How does a protein grip a patch of aromatic rings, prolines and methionines with polar groups scattered among them? Oily surfaces offer little to steer a partner into place, while any polar group that gets covered needs something to replace the water it loses. That is the problem posed by our target, a DVU3141 family protein from Desulfovibrionaceae.

The target sequence, which may be a single domain: MLFNDQVAALPEGSTQYFAESPFGPATIEAGALYLSGLGNECRSARVTQGTMSHRFALCKDEKGAWRFIPSVFESVSR

The starting binder, a 113-residue nanobody: DVQLVESGGGLVQPGGSLRLSCAASESSISGYVMAWYRQGPGEQRELVAVIDYDGETGYADSVKGRFTISRDNAKNMVYLLMSNLRPEDTAVYYCNRFVGGPWGQGTQVTVSS

Folding the sequences together gives this model.
Amino acid sequence: MLFNDQVAALPEGSTQYFAESPFGPATIEAGALYLSGLGNECRSARVTQGTMSHRFALCKDEKGAWRFIPSVFESVSR
Amino acid sequence: DVQLVESGGGLVQPGGSLRLSCAASESSISGYVMAWYRQGPGEQRELVAVIDYDGETGYADSVKGRFTISRDNAKNMVYLLMSNLRPEDTAVYYCNRFVGGPWGQGTQVTVSS
Repeated sequence: MLFNDQVAALPEGSTQYFAESPFGPATIEAGALYLSGLGNECRSARVTQGTMSHRFALCKDEKGAWRFIPSVFESVSR
Repeated sequence: DVQLVESGGGLVQPGGSLRLSCAASESSISGYVMAWYRQGPGEQRELVAVIDYDGETGYADSVKGRFTISRDNAKNMVYLLMSNLRPEDTAVYYCNRFVGGPWGQGTQVTVSS
């Protein structure tokens, strides 16, 4: 997905506004590149829209395509 | 902009189950990451479950193994199946896009003996 590739290519610590994204209009802050526990190349990021923000991750699959990883998001604990 | 109407809440005993529905209108949910949030008394709204445009899911640790999010793009619906409910799950539940947008009224879930 073009959005995923664009986010994965951002300089660490940079931000970019996306008028269209899978989250709607939103600002993305690119975080660190890292290896997942399974060894996949990943990028952490934060999406902000208005007063809401959440962390998410993109990870490369076997074919080198960046995928949104729903299981890696900022959780709220009690 | 998308409009969302939550339903299916109610009063349930601990250990019980509920299925929440989210009807979207004005815009299709296809292509979006959708989520369920909840807000307990005196608390901030918190993310509890996420489902992406390909149907992959993620959950907050506090609900993992008990809640299941699903979507039906053809019907423009998102669902939350809640099982083994606990008193701490008491909240108003909202659906929205992952980072939010216009909020609906929500649906109240109360877990009490």

All structures and binding effects here are computed, and none has been measured. Residues are numbered sequentially along each chain, without an antibody numbering scheme.

In the starting model, the nanobody's CDR1 loop meets the target loop around P22 and F23, while CDR2 reaches target M1, F68, P70 and F73. CDR3 and part of the framework cover the strands carrying target V47, M52 and H54. In each round, a script makes one or more swaps in the template, meaning the best design so far.

Round 1 tries D52S/G58L/F98N, and the result is expected to be a much weaker binder. In the template's CDR2, D52 rests against target F68 and G58 sits at the edge of the site. F98, in CDR3, lies among target F23, V47, H54 and F73. The variant cannot be placed reliably on the target. Trading that ring for a small amide is a plausible cause, though the other swaps could share the blame.

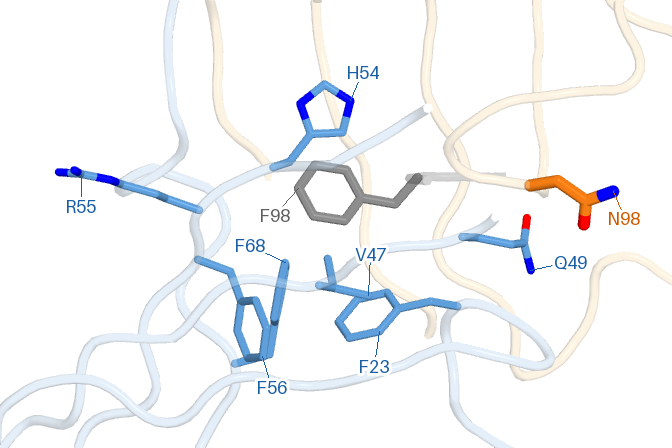
F98N laid onto the template's pose near target F23, V47, H54 and F68, with the old side chain gray, the new one orange and target residues blue. Only one of the repeated predictions is pictured each time, with dashes for its possible hydrogen bonds; a bond that most other predictions lack is treated as absent in the text.

Round 2, Y32T/Y53E/R97A, falls far behind in the prediction. The template's Y32 (CDR1) and Y53 (CDR2) both lean on target P22, and R97 (CDR3) skims the same loop. Aromatic faces pair well with proline rings, so removing both tyrosines may leave that loop poorly held. With no dependable model of this complex, that remains a guess.

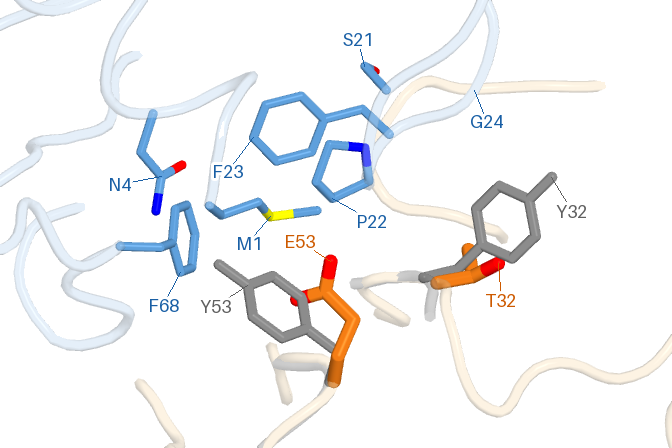
Y53E and Y32T laid onto the template's pose, near target M1, P22 and G24.

In round 3, G58D leaves predicted affinity about the same. Where the CDR2 glycine only grazed target P70, S71 and F73, the aspartate settles against them and hydrogen bonds to the backbone of target V72. The cost of stripping water from a carboxylate may cancel that gain. The template keeps its glycine.

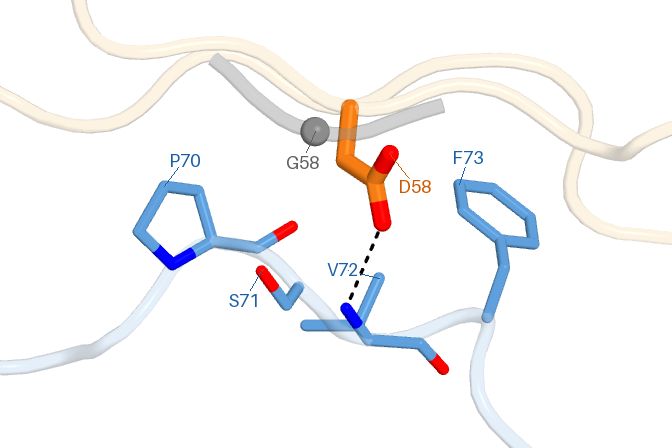
G58D beside target P70, S71, V72 and F73.

Round 4 makes the neighboring swap, Y59V, which is expected to enhance affinity. Tyrosine and valine alike only brush target F73, so the contacts don't explain the improvement. The V59 design becomes the template.

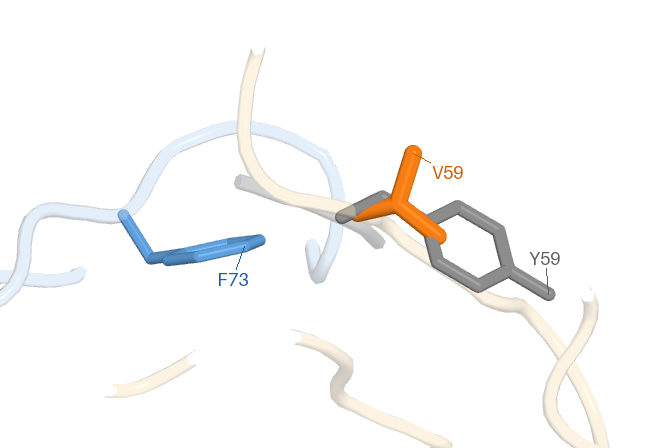
Y59V with target F73.

Round 5 changes CDR3 with F98Y/V99A/G100N and comes out behind in the prediction. F98 was reaching target F23, V47, H54, F68 and F73, with a backbone hydrogen bond to H54. Y98 keeps F23 but otherwise lies against target G24 and P25. A99 retains only target M52 from the valine's broad footprint, and N100 picks up target Q49 and G50. The added hydroxyl may fit poorly where the phenylalanine sat, although this round cannot isolate it.

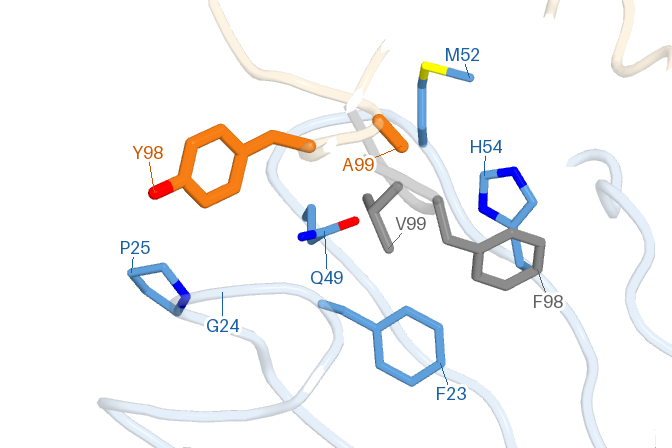
F98Y and V99A, with the old binder laid onto the new pose, near target F23, G24, P25, M52 and H54.

With V33W, in CDR1, round 6 is expected to reduce affinity sharply. Tryptophan preserves the valine's backbone hydrogen bond to target P22 and its contacts with F23 and F68, and even reaches target F56. But binder V50 loses target F68 and F73, and binder L47 shifts from target F73 to V72. The big indole seems to win its extra contact by prying its neighbors away.

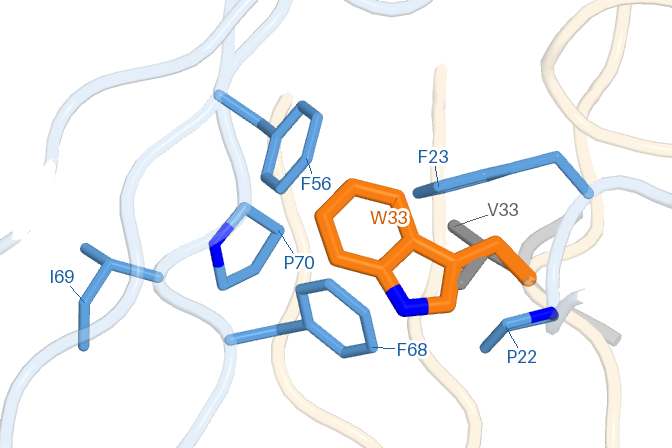
V33W among target P22, F23, F56 and F68.

Round 7 combines Y32F/V59Y/V99G and is expected to give a stronger binder. F32 stays on target P22 but lets go of G24, and the restored Y59 is as peripheral as before. G99 gives up the valine's hold on target F23, V47, T48, Q49 and M52, and binder F98 loses its backbone bond to target H54. These losses don't account for a gain, though glycine might let CDR3 adopt an easier shape. All three swaps pass into the template.

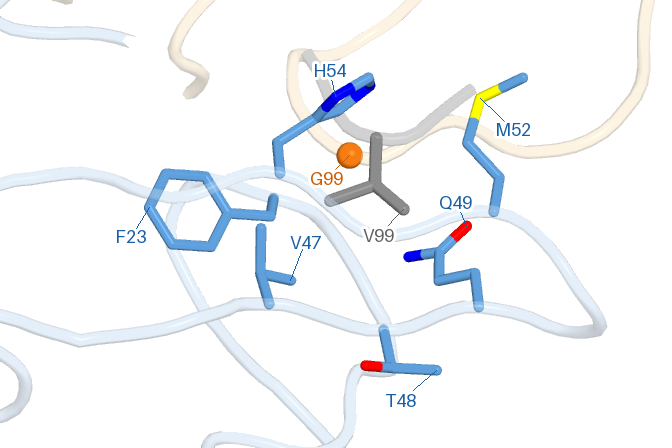
V99G near target F23, V47, Q49, M52 and H54.

For round 8, D52L/R97K/G100T, the prediction puts the variant far behind. In the template, D52 meets target F68, R97 now lies along target F23 and G24, and G100 sits just off target Q49. No convincing bound arrangement emerges after the swaps. Lysine keeps arginine's charge without its flat guanidinium group, and threonine restricts a backbone that glycine left free, so either could matter, as could the leucine.

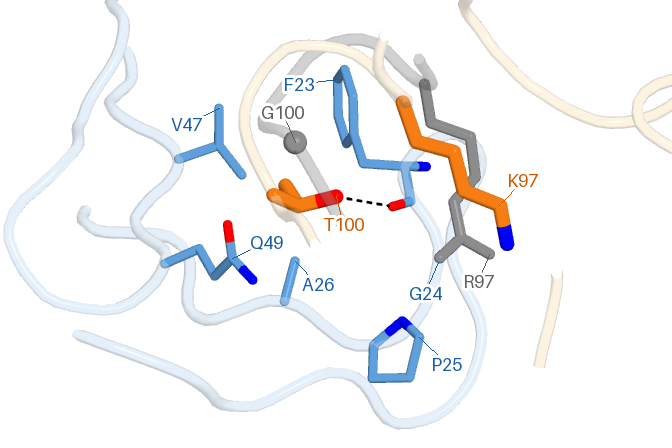
G100T and R97K near target F23, G24 and Q49.

Round 9 tests Y53N alone, and it is expected to reduce affinity. The CDR2 tyrosine lies across target M1 and P22 and hydrogen bonds to N4, in a target helix. Asparagine makes no lasting contact at all. It can form hydrogen bonds too, but it appears too short to reach that partner and has no ring to cover the nonpolar surface.

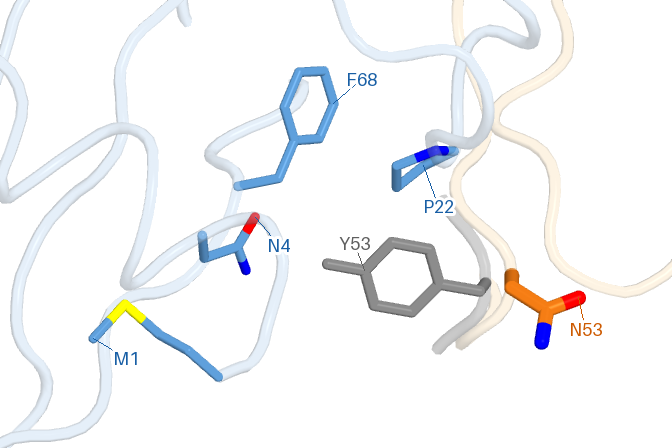
Y53N with target M1, N4 and P22.

Round 10 touches each CDR with G31V/T57M/G99N, yielding what is expected to be a weaker binder. V31 and M57 remain on the fringe, much like the residues they replace. N99 makes firmer contact with target V47 than glycine did, but binder F98 loses target F68. A side chain at position 99 may be nudging the adjacent ring out of its best position.

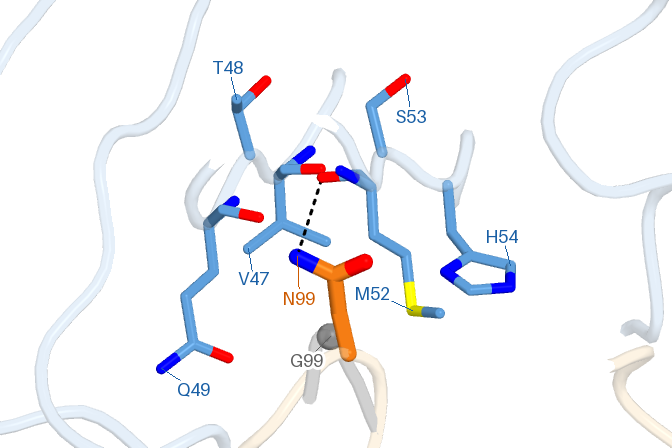
G99N near target V47, Q49, M52 and H54.

In round 11, G31L/V33N/Y59L is expected to lower affinity greatly. G31 and Y59 have only glancing contacts in the template, whereas V33 sits against target F23 and F68. A polar amide between those rings is the likeliest problem, but the model finds no reliable placement in which to check it.

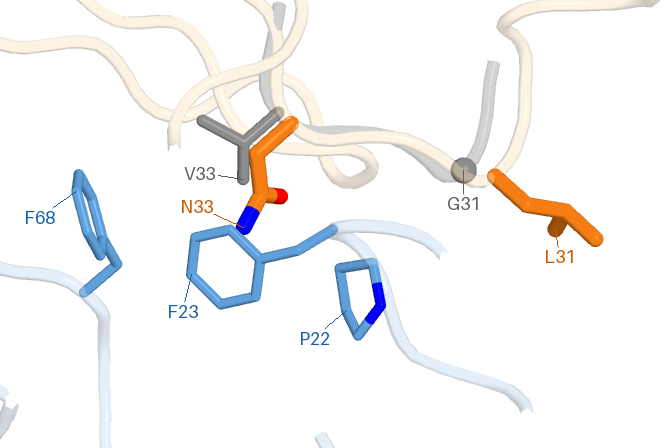
V33N and G31L near target P22, F23 and F68.

G31M/V50R/T57F, in round 12, lands far behind in the prediction, and its bound position is uncertain. G31 and T57 lie at the rim, but V50, in CDR2, fits against target F68, P70 and F73. Arginine would bring both length and charge into that oily spot, which makes it the natural suspect of the three.

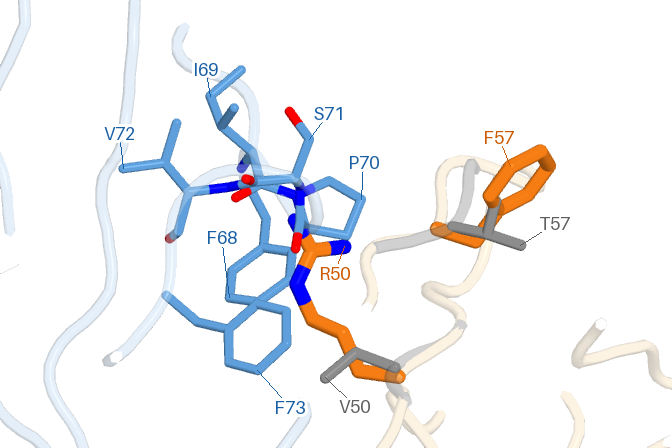
V50R and T57F laid onto the template's pose, near target F68, P70 and F73.

Round 13 brings S28N/F32Y/F98L, and the variant is expected to be a weaker binder. In CDR1, position 28 stays clear of the target and position 32 stays on target P22. The visible change is at 98, where leucine keeps target F23 and H54 and finds F73, but gives up V47, F56 and F68. Small gains by other binder residues apparently don't compensate. This suggests that the spot needs the reach of a flat ring as well as a nonpolar surface.

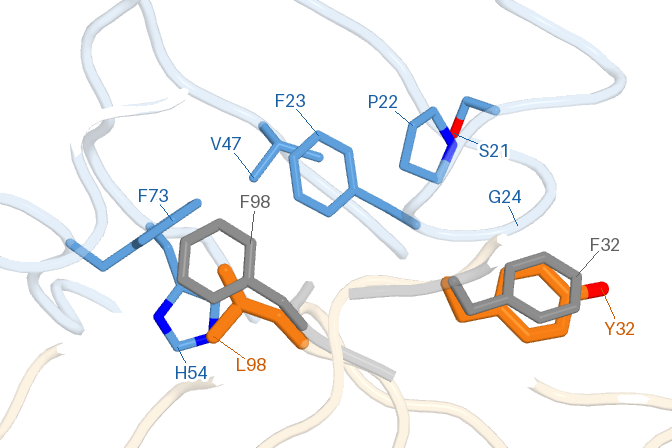
F98L and F32Y with target P22, F23, V47, H54 and F73.

Round 14, F32N/V50A/D52T, is expected to reduce affinity by a wide margin. The nanobody docks differently. N32 no longer holds target P22, while A50 and T52 both lose target F68 and touch only P70. Shrinking the side chains at 32 and 50 together may leave too little surface to anchor the original arrangement.

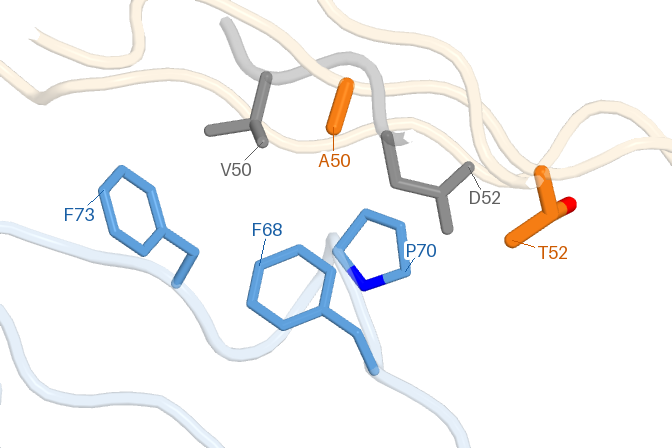
V50A and D52T near target F68, P70 and F73.

In round 15, V50F/D54W/R97Y trails far behind in the prediction. The swaps enlarge the compact V50, remove a salt bridge between CDR2's D54 and target R67, and replace the arginine lying along target F23 and G24. The variant has no trustworthy docked structure. Crowding and the lost charge pair are both reasonable explanations, and an aromatic site evidently does not welcome every added ring.

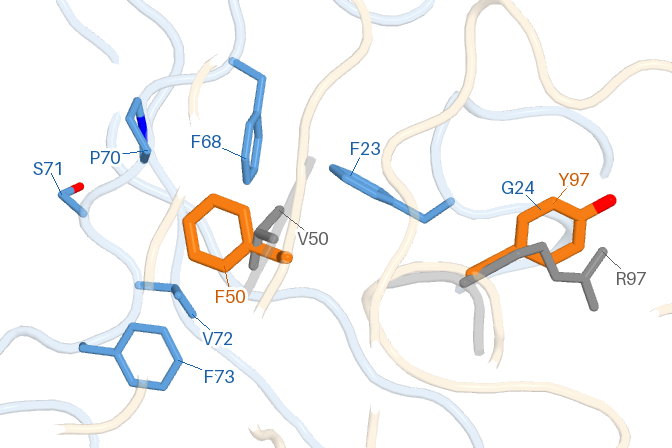
V50F and R97Y near target F23, G24, F68, P70 and F73.

Round 16 tries G31S/F32Y/T57I and comes out ahead in the prediction. S31 only grazes target P22, Y32 rests on it as the phenylalanine did, and I57 brushes target P70. Such similar contacts offer no clear explanation. Serine might steady CDR1, and isoleucine might suit the extended backbone of CDR2, but no swap can claim the credit alone. All three are carried into the template.

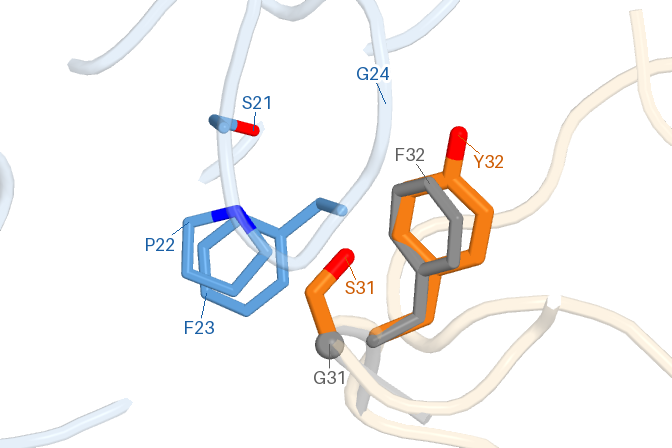
F32Y and G31S beside target S21, P22, F23 and G24.

Y53E/F98Y/G101A, in round 17, is expected to produce a far weaker binder. The nanobody shifts to a different orientation. E53 leaves target M1, P22 and N4 for a salt bridge with target R67, and Y98 moves into the vacated spot, abandoning target V47, H54 and F56. In CDR3, A101 loses the backbone hydrogen bond that glycine made to target Q49. The new interactions seem a poor trade for having both rings in their own places.

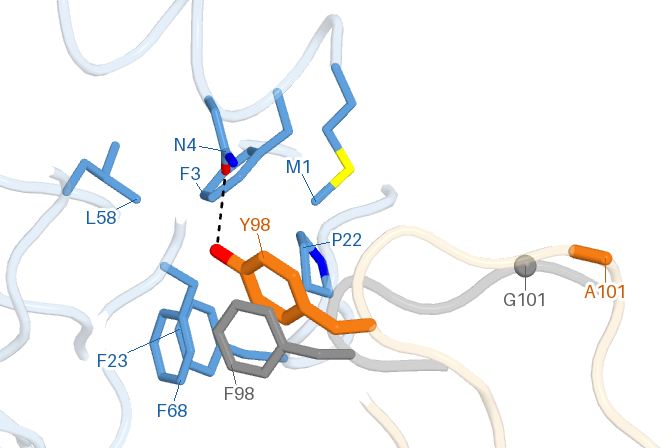
F98Y and G101A, with the old binder laid onto the new pose, near target M1, N4, P22, F23 and F68.

Round 18 applies Y32F/E56L/F98H, which is expected to cut affinity steeply, and no well-defined complex results. Phenylalanine at 32 has already served in a template, so suspicion falls on the other swaps. E56, in CDR2, was resting on target P70. Histidine keeps a ring at 98, but a smaller and more polar one, probably a poor match for target F23, V47, F56 and F68.

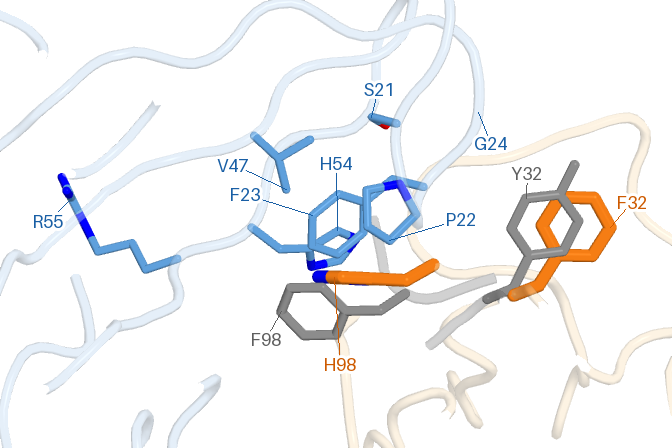
F98H and Y32F near target P22, F23, V47 and H54.

The best design overall is the one from round 16: DVQLVESGGGLVQPGGSLRLSCAASESSISSYVMAWYRQGPGEQRELVAVIDYDGEIGYADSVKGRFTISRDNAKNMVYLLMSNLRPEDTAVYYCNRFGGGPWGQGTQVTVSS

It is expected to be a much stronger binder than the starting nanobody, and its interface is modelled with confidence. The net change is just G31S/T57I/V99G, since positions 32 and 59 both return to tyrosine.

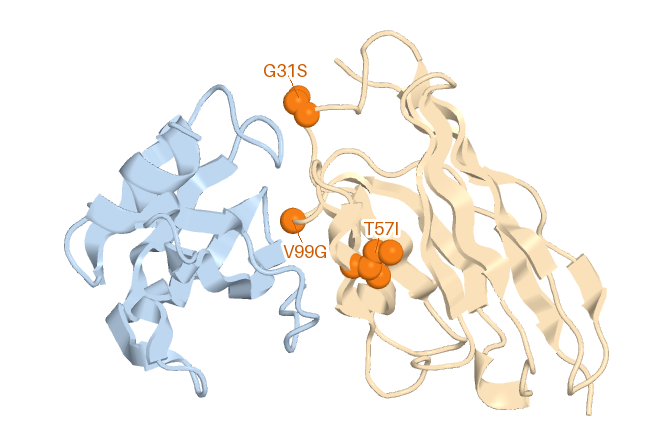
The whole final complex, with the target pale blue, the binder pale orange and the side chains that differ from the start shown as orange spheres.

What does this target want from a binder? The predictions favor a phenylalanine at 98, spanning target F23, V47, H54, F56 and F68. Every variant that replaces it falls behind, though always with other swaps present. They also favor rings around target P22: tyrosine or phenylalanine at 32, and tyrosine at 53, where the side chain can hydrogen bond to target N4.

Against target F68, the models prefer compact, nonpolar valines at 33 and 50. Binder D52 and R97 also look worth keeping, on the weaker evidence of combined swaps. Framework residues Y37, R45, L47 and W103 cover target M52 and H54, and backbone hydrogen bonds join binder V33, G58 and G101 to target P22, P70 and Q49, respectively.

The computed results argue against extra bulk at 33 or 50, polar replacements for the nonpolar core, and removal of the aromatic rings. The swaps that survive, serine at 31, isoleucine at 57 and glycine at 99, all sit at the margins of the final interface. The predictions therefore favor preserving the core and tuning the residues around it, without assuming that more contact means tighter binding.